A nanobody against arsenate reductase

The target was arsenate reductase from Pseudomonadota, possibly a single domain of it: MLPTLNGIKTCDTCRKAAKALEAAGRAHRVRDLRDDALKAEEAGAWLDQIGADRLVNRRSTTWRNLGEADRAVVEAAIAGTGDRAALAALLAREPTLIKRPVFTDEDGRVVALGFDPPAKAALGI

The starting binder was a nanobody of 120 residues: QWQLVESGGGLVQAGGSLRLSCTASGFLSSVDRVAWYRQTAGNEREWVAFITSTGYPNYAKSVKGRFTISRDNAKNTVYLQMNSLKPEDTAVYYCATSNWENNVLQPTHWGQGTPVTVSS

Predicted structure:
């Protein structure tokens, strides 16, 4: 399995994860969500696999700065009443709402989120 | 406690089809994914396909377009329809459940496996 680290270049956790994978000799790819943009369809696929409550970072500056309409889209999705397509489009526009890093395999399967000890174990490090 | 029972394996000629079933004793709605894996002698288990509780399927590249995973919640069963079978699809096929724990997908239960042989 060849994991892709989906993150943002300025994210401390993403940089730590990339460094740890390099140090362990773990083959991997690094993707910056601003440079290699997340499309709405792919964001929807992540939502289906992870769920909105787990995927959206409600502690981010981006979250705090959201307008009322966009915040309501997220809250409805977490409550199970929301429009999946609307949230997917929002995450594609605002990838900094996404908890980072997101680890995917070559087939788009999400295998881990973040870089705590359980995530390291899942990655073989 | 929880059991997963695979069925539908057997011997089939190349180009043929088989449908595998995975029936759970517990509610499949309580798990985040049901996946099929396969294993040949002396090798690690290889992921084949999964389906989420919301019905989202995903496939390994080697089977995409030939295999279809589906679920029937009323029967508490997940199916793997395998079409256009090739000799390299010969393996023991396992059903497994997984849940998200601490932002990692963790296996929870495994079946005992159902053998599939594809002859040329």
């Amino acid at each position: 399995m060849l994991p892709t680290l989906n993150g943002i270049k300025t994210c401390d956790t993403c940089r730590k994860a990339a460094k740890a994978l390099e140090a362990a000799g773990r083959a991997h790819r690094v993707r910056d969500l601003r440079d290699d943009a997340l499309k709405a369809e792919e964001a929807g696929a992540w939502l289906d696999q992870i769920g909105a409550d787990r995927l959206v970072n409600r502690r981010s500056t981006t979250w705090r700065n959201l307008g009322e309409a966009d915040r309501a889209v997220v809250e409805a999705a977490i409550a199970g009443t929301g429009d999946r397509a609307a949230l997917a489009a929002l995450l594609a526009r605002e990838p900094t709402l996404i908890k980072r890093p997101v680890f995917t395999d070559e087939d788009g399967r999400v295998v881990a989120l973040g870089f705590d000890p359980p995530a390291k174990a899942a990655l073989g490090i | 406690q929880w059991q997963l029972v695979e069925s539908g394996g057997g011997l089939v000629q190349a180009g043929g089809s088989l449908r595998l079933s995975c029936t759970a004793s517990g509610f499949l709605s309580s798990v985040d994914r049901v996946a099929w894996y396969r294993q040949t002698a002396g090798n690690e288990r290889e992921w084949v396909a999964f389906i989420t509780s919301t019905g989202y399927p995903n496939y390994a590249k080697s089977v995409k377009g030939r295999f279809t995973i589906s679920r029937d919640n009323a029967k508490n069963t997940v199916y793997l329809q395998m079409n256009s079978l090739k000799p390299e699809d010969t393996a023991v096929y396992y059903c497994a459940t997984s849940n998200w724990e601490n932002n990692v997908l963790q296996p929870t239960h495994w079946g005992q496996g159902t053998p599939v042989t594809v002859s040329s």

The site comprised a helical patch around target Q49, a loop carrying D107 and R109, the following strand through L113, and a helix bearing P118, A119 and A122. In the binder's CDR2, F50 and Y56 lay against target Q49, while framework residues W47 and K61 met the loop. In CDR3, W100 rested on target I50, R54 and V110, N103 paired with the strand, and V104 covered the P118 helix.

Positions are numbered sequentially along each chain, without an antibody scheme, and all mutations were in the binder. All structures and binding effects were computed, and none was tested experimentally. Each design was built from and compared with the current lead, initially the starting nanobody.

For N103L, the predicted outcome was a large loss of affinity. The asparagine had lain against target L113 and shared a backbone hydrogen bond with it. Leucine has the same backbone groups, yet gave no reliable model of the complex, suggesting that the side chain itself mattered.

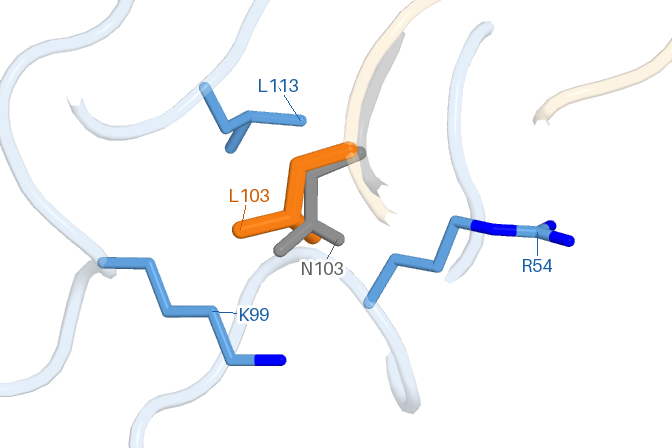
N103L is shown with the old side chain in gray, the new one in orange, and target R54, K99 and L113 in blue. Here and below, any dashes link polar atoms that lie close in one sampled model; some don't hold up in repeat predictions, and the text doesn't count them.

T54N moved predicted binding neither clearly up nor down, and was set aside. Threonine and asparagine both only grazed target D48, so this CDR2 position seemed to have little at stake.

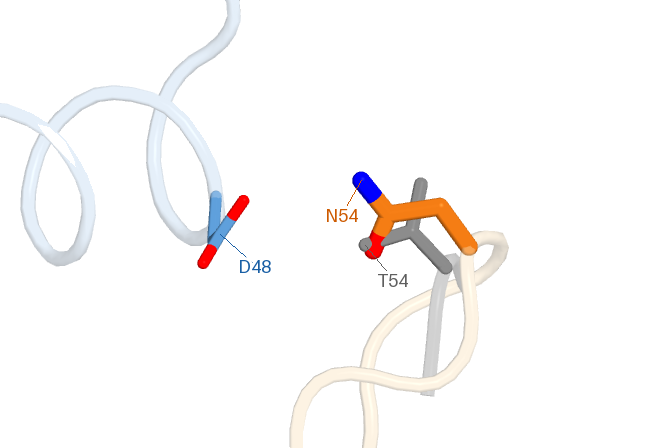
T54N is shown beside target D48.

With R33Y, the computed affinity fell. The CDR1 arginine, although near the like charge of target R109, had hydrogen-bonded to target Q49 and the V110 backbone. A rigid ring may have been unable to replace it, but the variant's placement was too uncertain to tell.

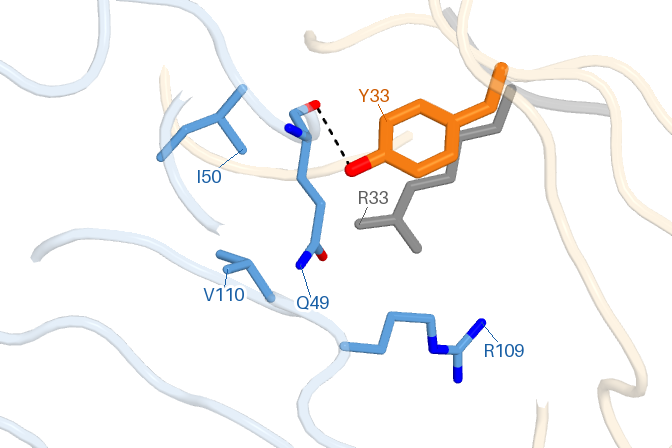
R33Y is shown with target Q49, R109 and V110.

F50P/Y56G was predicted to underperform the current lead by a wide margin. F50 had rested on target Q49 and R109, and Y56 on target A45, D48 and Q49. No dependable binding mode remained. Lost aromatic surface or an altered backbone could explain this, but the two mutations' shares could not be separated.

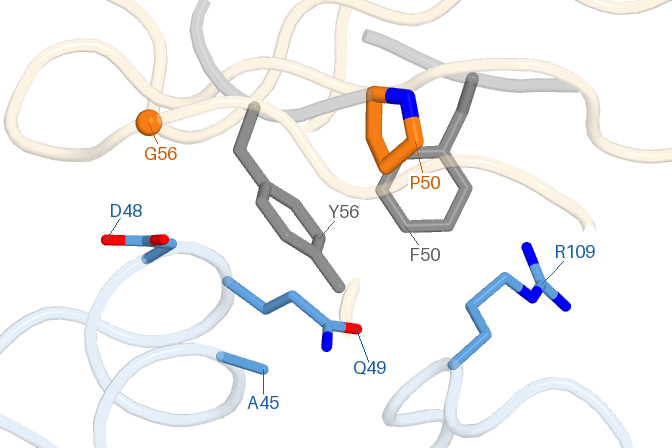
F50P/Y56G is shown with target A45, D48, Q49 and R109.

The N58D variant's affinity was expected to sink below the current lead's. N58 had only brushed target Q49 and the loop from D107 to R109. The variant could not be placed reliably, though a negative charge near target D107 was a plausible liability.

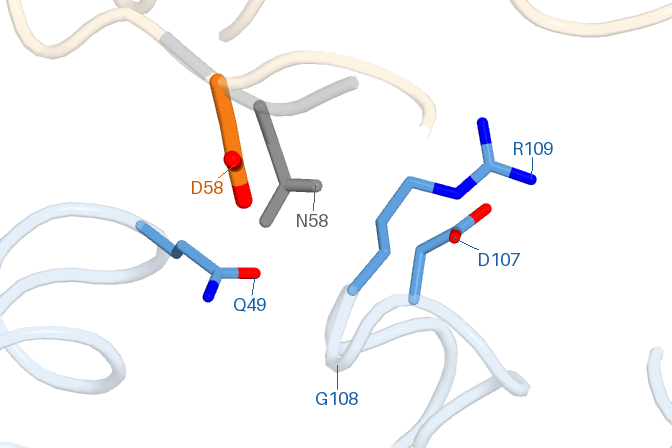
N58D is shown with target Q49, D107, G108 and R109.

For N102D, the prediction was a large loss of affinity. This CDR3 asparagine had made no lasting contact with the target, and the variant had no well-defined complex, so the contacts did not explain the result.

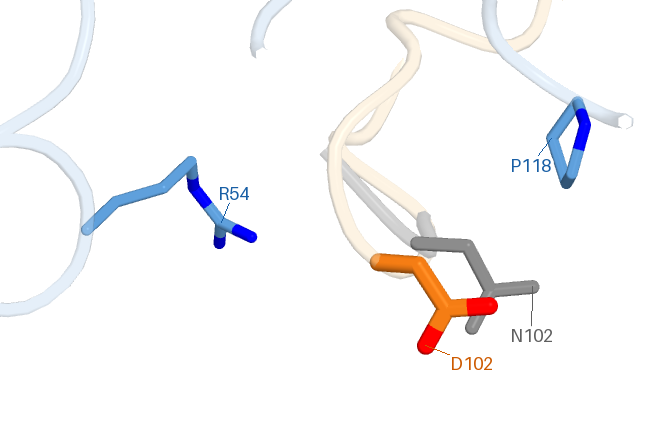
N102D is shown with target R54 and P118.

Y56N sent predicted binding downward and left the binding mode uncertain. The tyrosine had spread across target A45, D48 and Q49, a stretch of helix that asparagine was probably too small to cover.

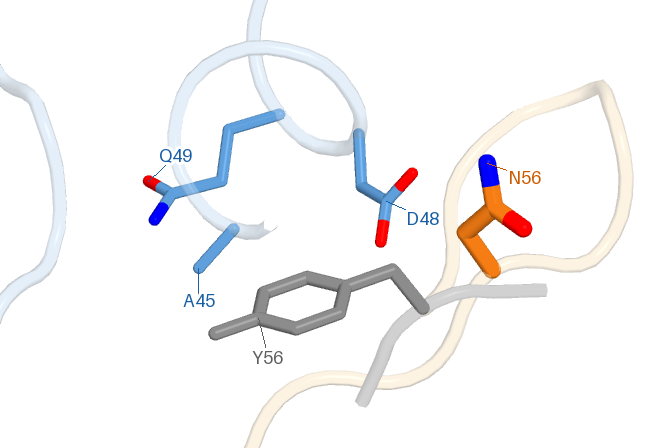
Y56N is shown with target A45, D48 and Q49.

With T54N/N58K, the modelled affinity rose, and this design became the current lead. Binder position 54 still only grazed target D48. Where N58 had made glancing contacts, the longer lysine hydrogen-bonded to the backbone of target D107 and lay along G108 and R109. Since T54N alone had been neutral, the lysine was the likelier cause, although a joint effect remained possible.

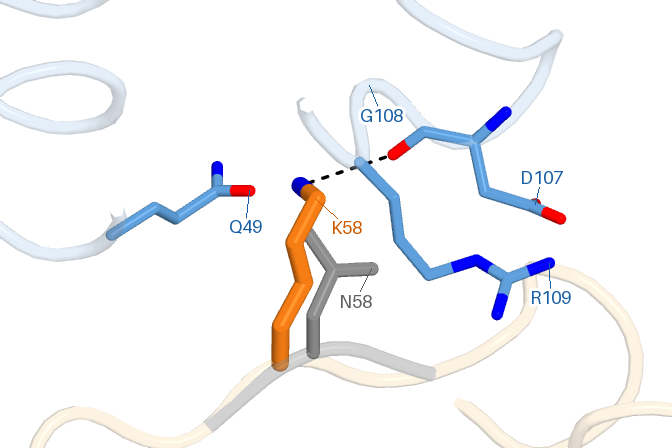
N58K is shown with target Q49, D107, G108 and R109.

K58Y underperformed the current lead in predicted binding. Tyrosine gave up lysine's loop contacts and settled on target A45, D48 and Q49, hydrogen-bonding to D48. Binder K61 gained a bond to the target E106 backbone, but binder Y56 lost its packing against target Q49, and binder R33 again approached target R109. Competition between the tyrosines and repulsion between the arginines may have outweighed the new bonds.

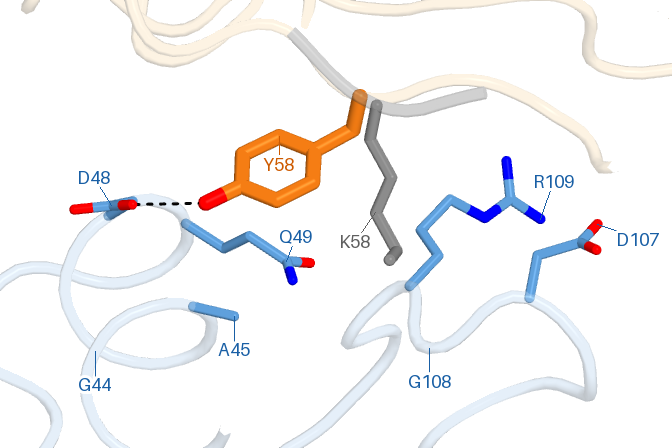
K58Y is shown with target A45, D48, Q49 and D107 through R109.

The N103V variant's affinity was expected to drop far below the current lead's. N103 had rested against target R54 and L113 while keeping its backbone bond to L113, whereas valine yielded no trustworthy complex. Valine usually suits strands, so this position apparently needed something more specific.

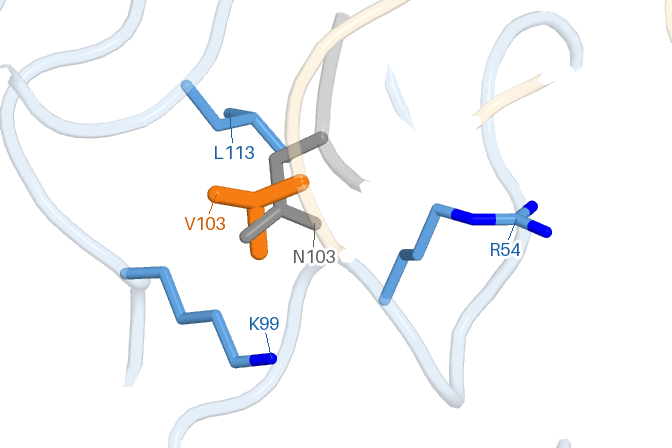
N103V is shown with target R54, K99 and L113.

For R33Q, the predicted outcome was a gain of affinity, and the mutation joined T54N/N58K in the current lead. Glutamine gave up arginine's hydrogen bonds to target Q49 and V110 and merely skimmed Q49, while binder V104 gained packing against target A122. Removing a positive charge near target R109 may have been worth more than those bonds. Tyrosine had also removed that charge, so glutamine's slimmer, flexible shape probably mattered too.

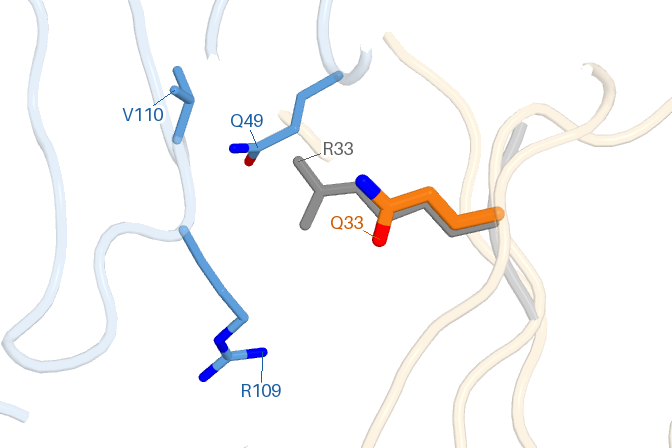
R33Q is shown with target Q49, R109 and V110.

F50T/L105Y moved computed binding sharply downward. F50 had covered target Q49 and R109, but threonine hardly reached R109. Binder L105 had shared a backbone hydrogen bond with target V111, whereas tyrosine lay on target Q49 and I50 and bonded to the Q49 backbone. Binder W100 lost its own bond to that backbone and traded target V111 for A112, and binder Y56 lost its packing on Q49. Either mutation, or both, could have caused this disruption.

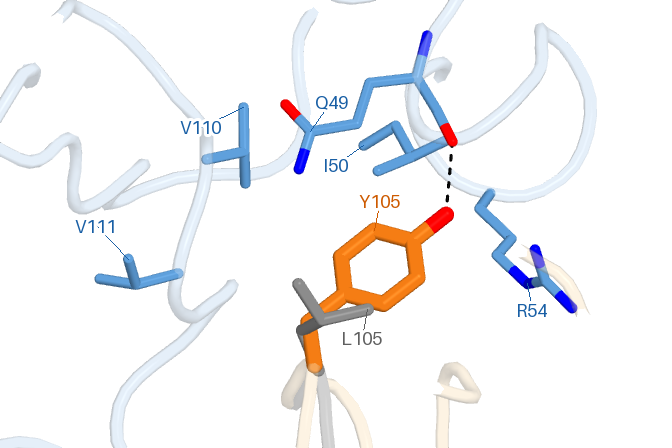
L105Y is shown with target Q49, I50, V110 and V111.

With K58N, the predicted affinity rose, making R33Q/T54N the current lead. The restored asparagine surrendered lysine's loop contacts and only brushed target A45 and Q49. Elsewhere, binder Q33 gained a hydrogen bond to target R109, and binder W47 one to target D105. Binder Y56 exchanged target Q49 for R84, and binder V104 lost target A119. The preferred residue at position 58 thus seemed to depend on its neighbours: with glutamine at 33, removing lysine may have let the loop form better contacts elsewhere.

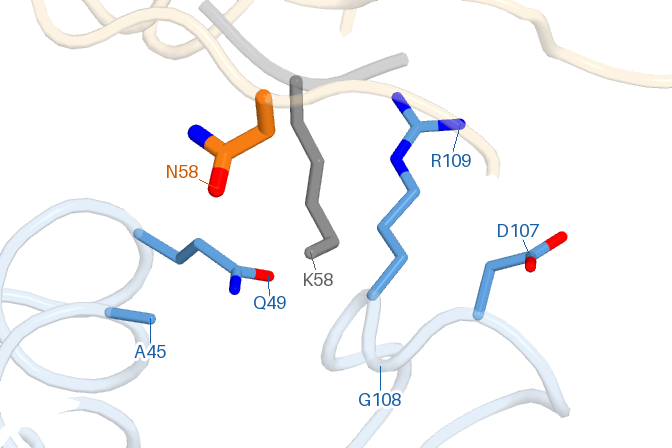
K58N is shown with target A45, Q49 and D107 through R109.

N103G trailed the current lead by a wide margin in modelled affinity. By now N103 also hydrogen-bonded to target R54. Glycine kept the backbone bond to target L113 but lost both the R54 bond and the packing against L113. Binder V104 regained target A119, but other contacts disappeared, including binder K61's salt bridge to target D107. Backbone pairing alone appeared insufficient.

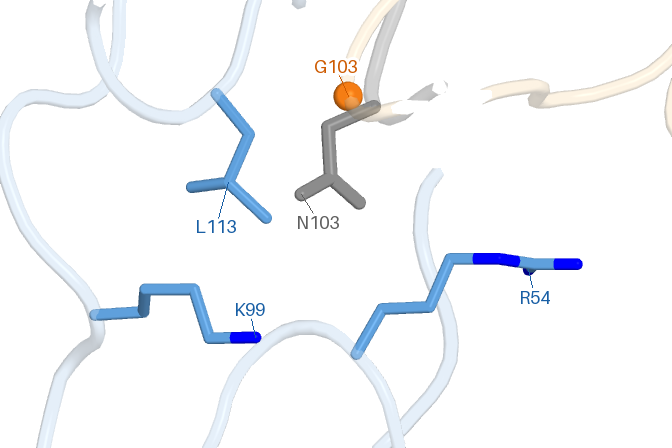
N103G is shown with target R54, K99 and L113.

The N103H variant's affinity was expected to sink far below the current lead's. Histidine kept both interactions with target L113 and reached D116, but lacked the bond to R54. As with glycine, binder Y56, K61 and W100 lost interactions with target R84, D107 and L113, respectively. Asparagine's particular size and polarity probably helped seat the whole interface.

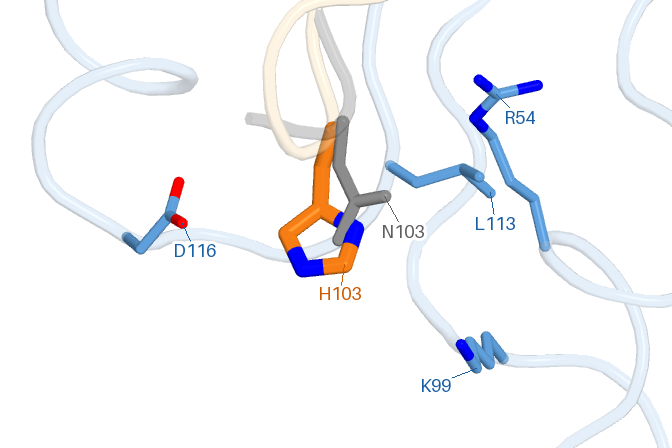
N103H is shown with target R54, L113 and D116.

For L105V, the computed outcome was a large loss of affinity. Leucine had lain against target R109 and V111 and paired with the V111 backbone, while valine scarcely met V110 and V111. The bonds from binder Q33 and W47 to the target loop vanished too, as did binder K61's salt bridge. A shorter side chain, branched nearer the backbone, apparently could not maintain this fit.

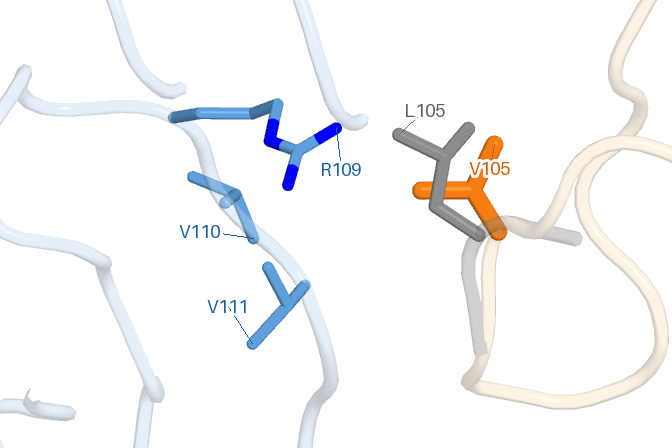
L105V is shown with target R109, V110 and V111.

Y56Q/N58L took predicted binding steeply downward. Y56 had rested on target D48 and R84, N58 had made only light contacts, and the variant had no reliable placement. Losing the ring was a plausible cause, given Y56N, but neither mutation was tested alone.

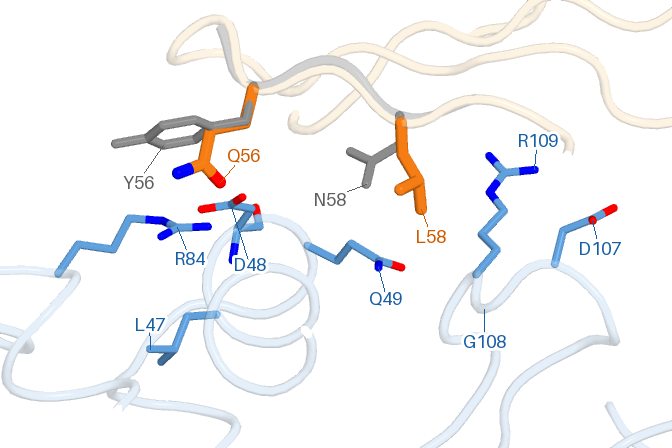
Y56Q/N58L is laid onto the earlier design's pose, with target D48, Q49, R84 and D107 through R109.

The best design overall was R33Q/T54N, with a confidently modelled interface and predicted binding far better than the starting nanobody's: QWQLVESGGGLVQAGGSLRLSCTASGFLSSVDQVAWYRQTAGNEREWVAFITSNGYPNYAKSVKGRFTISRDNAKNTVYLQMNSLKPEDTAVYYCATSNWENNVLQPTHWGQGTPVTVSS

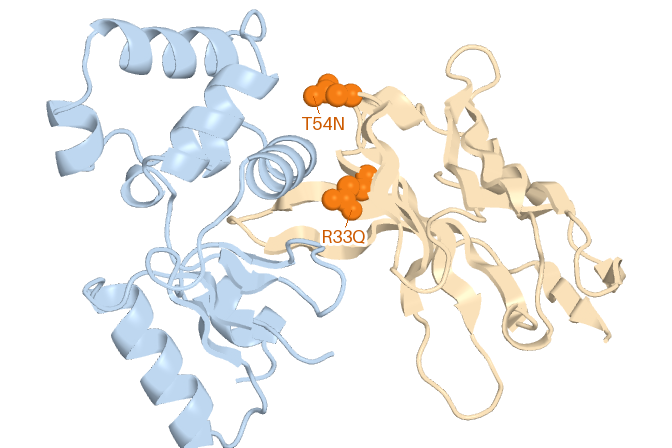
The final complex is shown with the target in pale blue, the binder in pale orange, and the R33Q/T54N side chains as orange spheres.

The predictions favored a binder whose CDR3 paired with the target strand, N103 with target L113 and L105 with target V111. Position 103 called for asparagine, compact and able to bond to target R54, and position 105 for leucine's hydrophobic reach. Aromatic rings at binder 50 and 56 covered the region around target D48 and Q49. Binder W47, K61, W100 and V104 also carried the modelled interface, although they were never varied.

Near target R109, the models preferred a neutral, flexible glutamine at binder 33, accompanied by asparagine at 58, while binder 54 seemed to accept threonine or asparagine. They argued against tyrosine at binder 33 or 58, aspartate at 58 or 102, stripping the CDR2 rings, shortening L105, and every replacement tried for N103.